# Design review: a nanobody against an Echinicola pacifica PepSY-like protein

The target is a putative beta-lactamase-inhibitor-like, PepSY-like domain-containing protein from Echinicola pacifica, possibly a single domain of it. The site spans strands and adjoining loops rich in glutamate and aspartate, with a few exposed hydrophobic side chains.

Target sequence: MALGFSSLTSCDIEEVLTDSEIPAEIKSFITMHFPDHDILHAVKDKEGITKAYDIILEDNIQLEFNKNLEIISIDAMHKLPNEVVPENIRAYIAANFAGHTITEWEIEAGIQQIELENGIEIDFTLEGEFIKIKY

Starting nanobody (VHH, 121 residues): QVQLVESGGGSVQAGGSLRLSCAASGVTRSVYSYGWFRQAPGKQREFVAAILLFGGSKYYADSVKGRFTITRDNAKNTMYLQMDSLKPEDTAVYYCNAKSWRSSGGRYHYWGQGTQVTVSS

A model of the two together, with the target as the first chain:
Amino acid sequence: MALGFSSLTSCDIEEVLTDSEIPAEIKSFITMHFPDHDILHAVKDKEGITKAYDIILEDNIQLEFNKNLEIISIDAMHKLPNEVVPENIRAYIAANFAGHTITEWEIEAGIQQIELENGIEIDFTLEGEFIKIKY
Amino acid sequence: QVQLVESGGGSVQAGGSLRLSCAASGVTRSVYSYGWFRQAPGKQREFVAAILLFGGSKYYADSVKGRFTITRDNAKNTMYLQMDSLKPEDTAVYYCNAKSWRSSGGRYHYWGQGTQVTVSS
Repeated sequence: MALGFSSLTSCDIEEVLTDSEIPAEIKSFITMHFPDHDILHAVKDKEGITKAYDIILEDNIQLEFNKNLEIISIDAMHKLPNEVVPENIRAYIAANFAGHTITEWEIEAGIQQIELENGIEIDFTLEGEFIKIKY
Repeated sequence: QVQLVESGGGSVQAGGSLRLSCAASGVTRSVYSYGWFRQAPGKQREFVAAILLFGGSKYYADSVKGRFTITRDNAKNTMYLQMDSLKPEDTAVYYCNAKSWRSSGGRYHYWGQGTQVTVSS
């Protein structure tokens, strides 16, 4: 463990990125879906199995991208933009959780998981079909 | 393995104050958020407050804005919820929460066991 770095990750498997080092695909995603939010912090995980990039934006928006520069996790304390959550999932929430908002979305282990502002988690297939609710 | 232990719950008259503490152990740099949630009898769990470790931004449910304050003591790995102007509807079990990224992708949510807050009219 190198002195002066984060515990396990900063000197061997994790790299803090400057603005010019952030892949253009990630910047384009942010410009498209979070245009009013500056990038505050970006980290590349060199030895991650699935996750490759962690991005922190203003207003506590946190994004995770895989090695193919595809979004796999979005965590905010506010309603997510409609475009980043599949339409059939949004329709399910509108029909069954009227008045609640989706604040988190991720792909994990072959499913999509969303979280509402009240902490309820709901699992969907990759095709957007409902699986279960975790109260 | 992150472990969270809440303390500071108890009984208080309406209009009174309590301060909850959440002591975190096993914390890694992948933890990015601490929060408080609560669950009243017969109701679903609801968000109360959160503090993000990068930048220190704080967020509150509308029902507690202006009355509750979340703070963090970095040296002690401890988060606090100052609860002022308490109302009977604040009666609930309060849970500390932490969020972290996984090295394999995705995120972990860690929960404490909860501390009871009872507000009498």

All structures and binding changes here come from computational prediction, not laboratory measurement. Numbering is sequential along each chain and follows no antibody scheme. Each variant is made from, and compared with, the best design so far, called the baseline.

## The CDR3 tip and CDR2

S103→I replaces a CDR3 serine that only grazes target D45, G48, I49 and K51. The predicted verdict is a loss. The variant cannot be placed reliably on the target, so no new contacts explain it, though a hydrophobic side chain may suit this partly charged patch poorly.

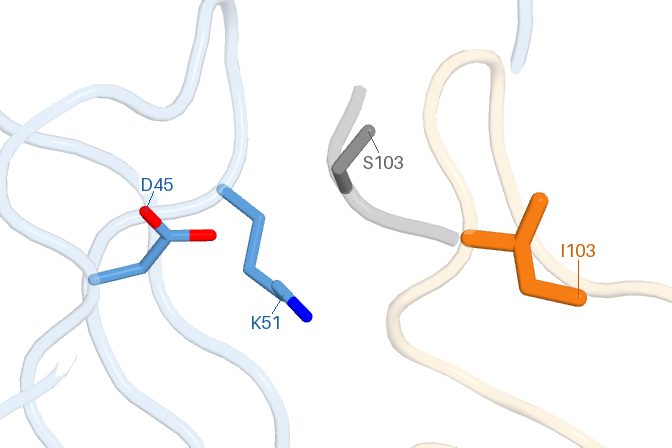
S103→I laid onto the earlier pose near target D45 and K51, with the old side chain gray, the new one orange and target residues blue. Each close-up shows one of several predicted models, with close polar atoms joined by dashes; the description keeps to bonds found in a majority of the models.

L52→T changes a CDR2 leucine that rests against target N60. Predicted affinity goes down. The binding geometry is uncertain, and it is only a guess that threonine's hydroxyl or its branching near the backbone fits badly here.

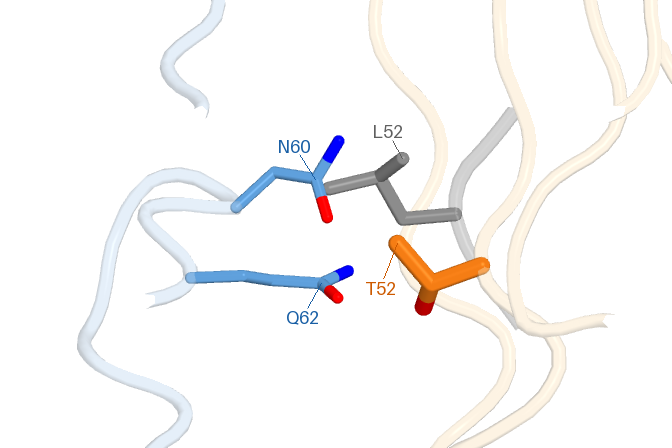
L52→T beside target N60 and Q62.

G106→R adds a long cationic side chain to a CDR3 glycine whose backbone hydrogen-bonds to target E64. The modelled interface is likely worse than the baseline's. No dependable pose emerges to show why, and the starting design remains the baseline.

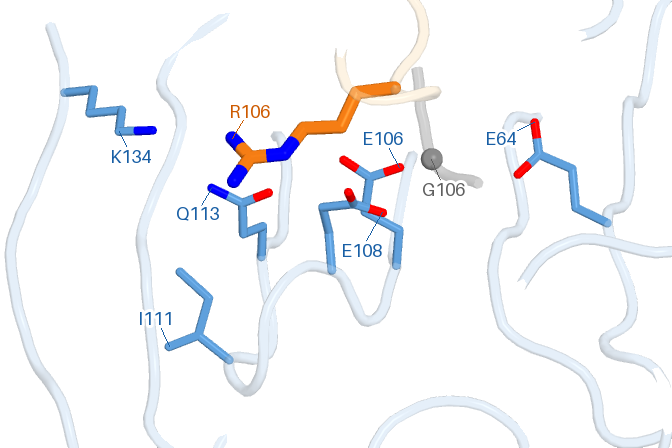
G106→R with target E64, E106, E108 and I111 among the surrounding residues.

## The center of the interface and the CDR3 flanks

S33→R/W101→V alters a CDR1 serine with no stable contact and a CDR3 tryptophan lying against target D54, Q62 and E64. In the prediction, this variant looks like a better binder, and it becomes the baseline.

The pose shifts: binder R33 meets target M77, while V101 only brushes target E64. Binder R107 gains a hydrogen bond to target Q62 and a salt bridge to E64, and binder H109 settles against target E115. Binder F54 loses its packing with target H41 and I56, and binder S104 its bond to target T50. Added positive charge plausibly suits the acidic face, and removing the bulky ring may make room for R107, but neither mutation can be credited alone.

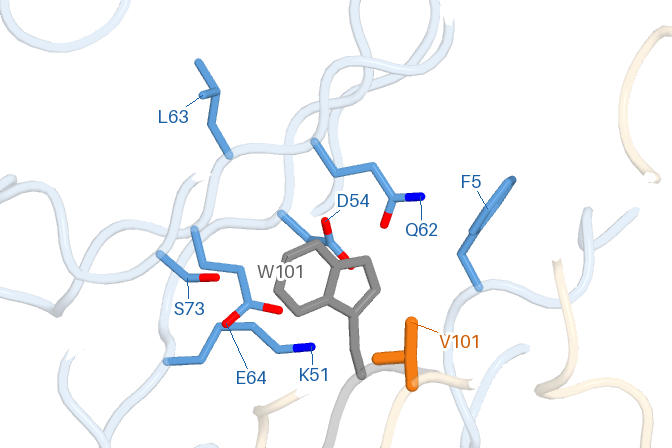
W101→V with target residues including D54, Q62 and E64.

Y108→Q replaces a CDR3 tyrosine that has no lasting contact with the target. The model says this strengthens the interface, and the mutation is carried forward. Q108 makes no stable contact either. Elsewhere, binder R102 gains a salt bridge to target E106 and binder G106 a backbone bond to target E64, while hydrogen bonds from binder Q44 and R107 to target H100 and S73, respectively, disappear. The benefit is probably indirect, perhaps through the shape of the loop.

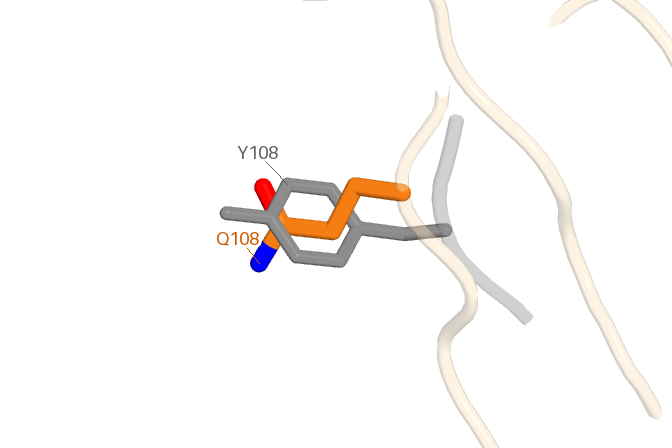
Y108→Q, with no target residue near enough to be drawn.

H109→N changes a CDR3 histidine that lies against target E115 and hydrogen-bonds to it. The computed verdict is a gain, and N109 joins the baseline. The asparagine bonds to both target E115 and E121, and binder W111 now meets target G119. A compact amide with two hydrogens to donate seems well matched to this pair of carboxylates.

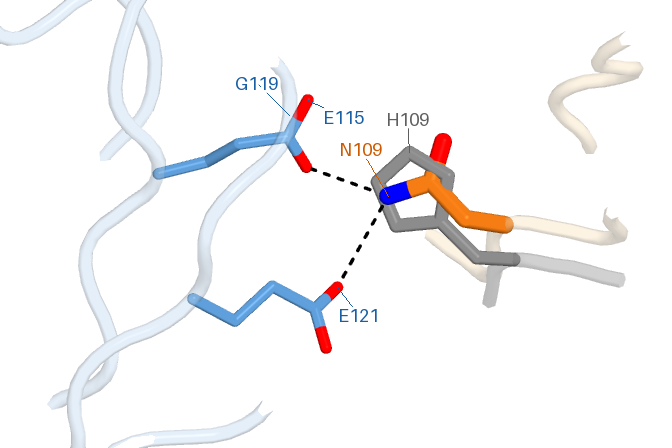
H109→N beside target E115, G119 and E121.

## CDR2 against target N60

L52→A trims the CDR2 leucine resting on target N60 to a methyl group. Predicted affinity goes up, and this variant becomes the baseline. A52 still contacts N60, which gains a hydrogen bond from binder R33. Binder Q44 recovers its bond to target H100 and binder F54 gains contact with target L40, although binder K99 loses its salt bridge to target D75.

Alanine may leave room for R33 to reach N60. Threonine was tried before R33 was present, so its different result could reflect either its chemistry or its neighbors.

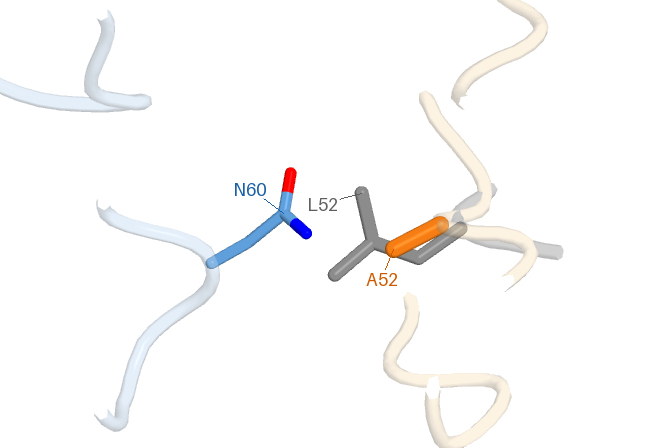
L52→A beside target N60.

## CDR3 along the acidic strands, and CDR1

S103→I/G106→R changes a serine that now has no stable contact and the glycine whose backbone bonds to target E64. The predicted interface is likely worse than the baseline's. I103 only skims target K51, the backbone of R106 bonds to target E108 instead, and binder R107 loses its salt bridge to E64. Binder Y32, R33 and A50 gain contacts with target I56, N60 and M77, respectively, apparently without compensating. This variant alone cannot apportion the loss.

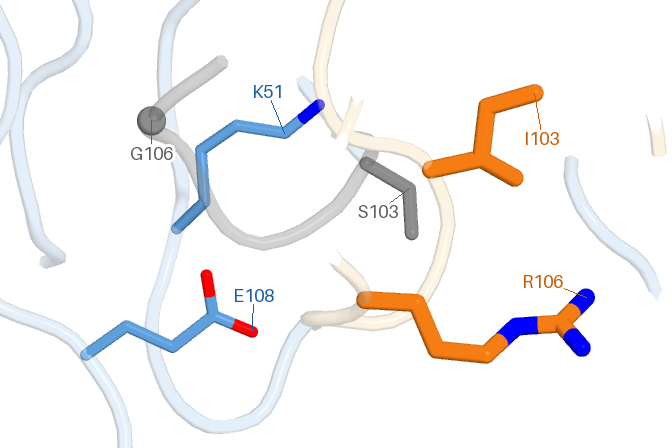
S103→I/G106→R near target K51 and E108, with the old binder laid onto the new pose.

S104→G removes a CDR3 side chain in marginal contact with target T50 and E108. The modelled variant looks like neither a better nor a worse binder, so the baseline keeps S104. Glycine sits just as loosely near target T50 and K51, suggesting that the hydroxyl contributes little.

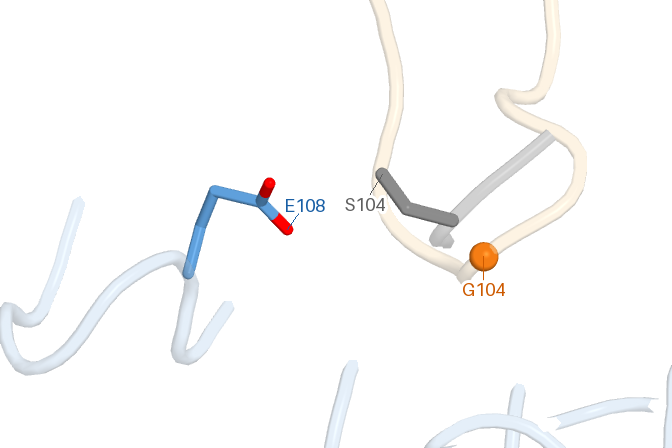
S104→G near target E108.

G106→R is now made alone on the improved baseline, where the glycine backbone bonds to target E64. The model says the interface is about as strong as before, and G106 stays. R106 lies against target E106, E108 and I111, with a backbone bond to E108 and a salt bridge to D123. Meanwhile, binder Q44, R102 and R107 lose polar links to target H100, E106 and Q62, respectively, so gains and losses may cancel. Arginine's effect here evidently depends on the background, and the comparison implicates I103 in the S103→I/G106→R loss.

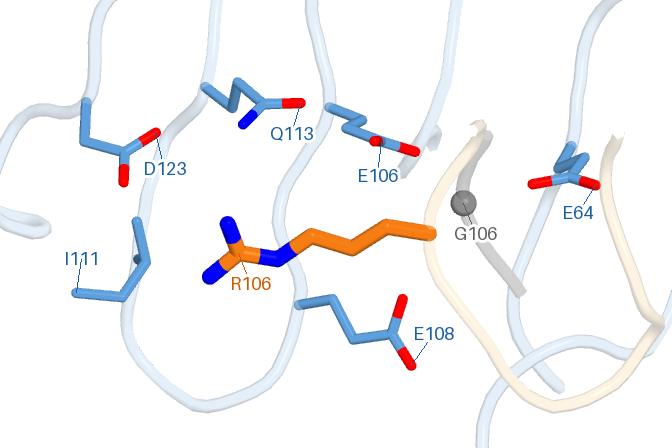
G106→R among target E64, E106, E108, I111, Q113 and D123.

R29→S/S103→I changes one residue in CDR1 and one in CDR3, neither in steady contact with the target. The predicted verdict is a loss. S29 stays unengaged, while I103 presses against target E14 and D45. Binder Y32, R33 and A50 again gain contacts, but binder F54, R102 and G106 lose theirs with target L40, E106 and E64, respectively. Isoleucine cannot hydrogen-bond to the carboxylates it meets, and it may pull the loop away from better partners.

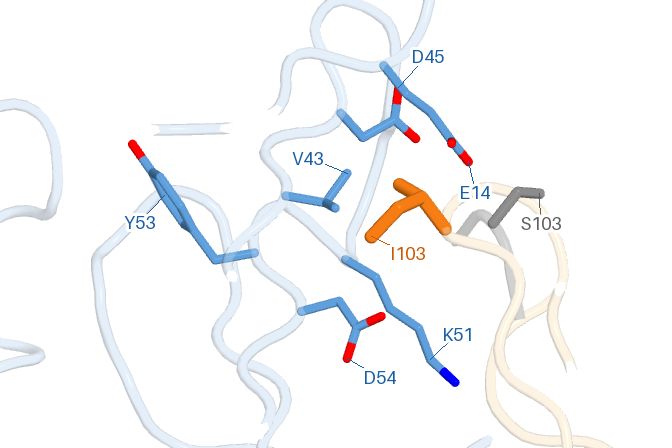
S103→I near target E14, D45 and K51, with the old binder laid onto the new pose.

S104→T/N109→G alters the serine that grazes target T50 and E108 and the asparagine bonded to target E115 and E121. Predicted affinity goes down. T104 remains peripheral near target T50 and K51, and G109 holds no stable contact, although binder K99 regains its salt bridge to target D75. Losing the amide's hydrogen bonds is the likeliest cause, but neither mutation is tested separately.

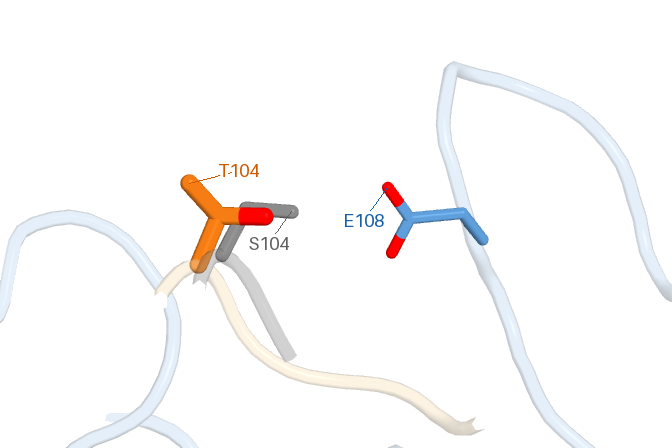
S104→T near target E108.

## The hydrophobic patch and the rim

F54→T replaces the CDR2 ring that covers target L40, H41 and I56. The computed interface is likely worse than the baseline's. T54 scarcely reaches I56 and is probably too short and polar to cover this patch.

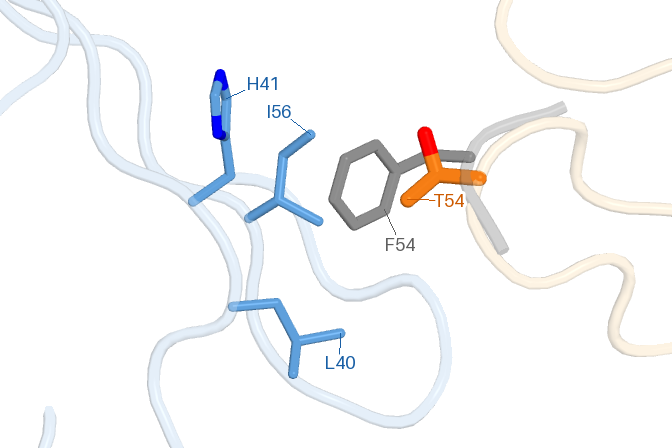
F54→T beside target L40, H41 and I56.

G105→P puts a rigid residue in place of a CDR3 glycine lightly touching target K51, E64 and E108. In the model it looks like neither a better nor a worse binder, and it is not kept. P105 rests on target T50, binder Y32 meets target I56, and binder Y32 and R33 gain hydrogen bonds to target N60. Loss of the salt bridge from binder R107 to target E64 may offset these additions.

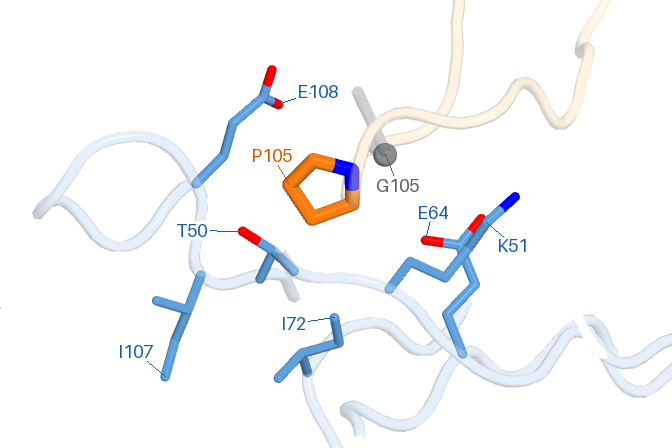
G105→P with target residues including T50, K51, E64 and E108.

R29→S alone removes a CDR1 arginine with no persistent target contact. The model says this leaves the interface intact, and the baseline is unchanged. Serine is equally unengaged, which points to I103 as the source of the R29→S/S103→I loss.

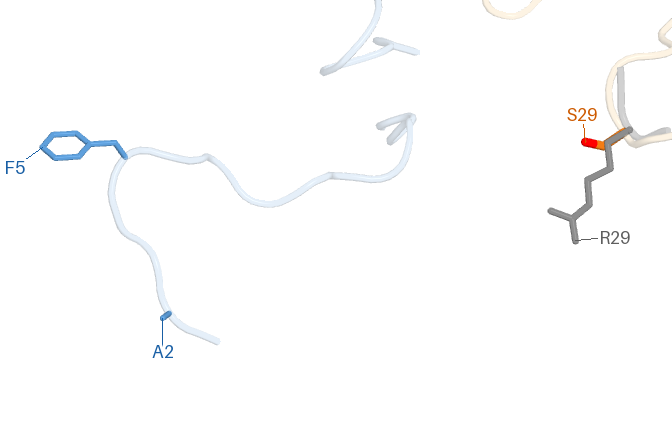
R29→S with target A2 and F5.

## The whole interface

The best design carries S33→R/L52→A/W101→V/Y108→Q/H109→N. It is predicted to bind far better than the starting nanobody, and its interface is modelled with confidence.

Final sequence: QVQLVESGGGSVQAGGSLRLSCAASGVTRSVYRYGWFRQAPGKQREFVAAIALFGGSKYYADSVKGRFTITRDNAKNTMYLQMDSLKPEDTAVYYCNAKSVRSSGGRQNYWGQGTQVTVSS

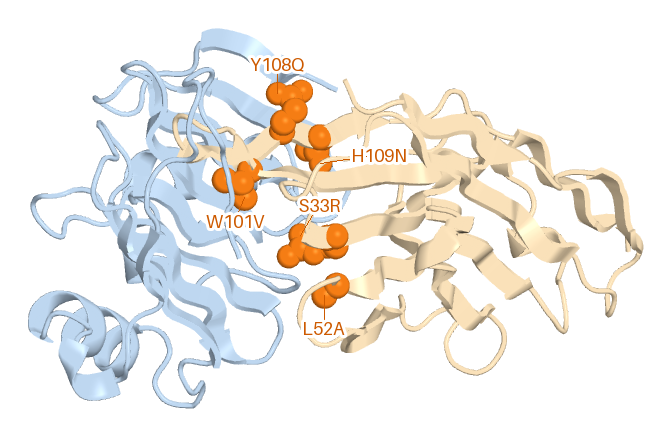
The final complex, with the target pale blue, the binder pale orange and side chains that differ from the start as orange spheres.

The predictions favor cationic side chains and hydrogen-bond donors placed against specific target acids. Binder R33 pairs with target D75, K99 with E104 and E115, R102 with E106, and R107 with E64, while a small amide at binder position 109 bridges target E115 and E121. Aromatic residues supply much of the packing: binder F54 on target L40, H41 and I56, binder F47 and Y59 on target M77, and binder Y32 on target Q62. Binder framework residues F37, R45 and W111 hold target N118 and G119.

The predictions also favor alanine at binder position 52, glutamine at 108, and valine at 101 together with R33. Positions 29, 104 and 105 tolerate the single mutations tried, without benefit. The changes to avoid are isoleucine at 103, threonine at 52 or 54, and probably removal of the amide at 109. Extra positive charge is not enough by itself: arginine at 106 brings no predicted gain even when it finds a salt bridge.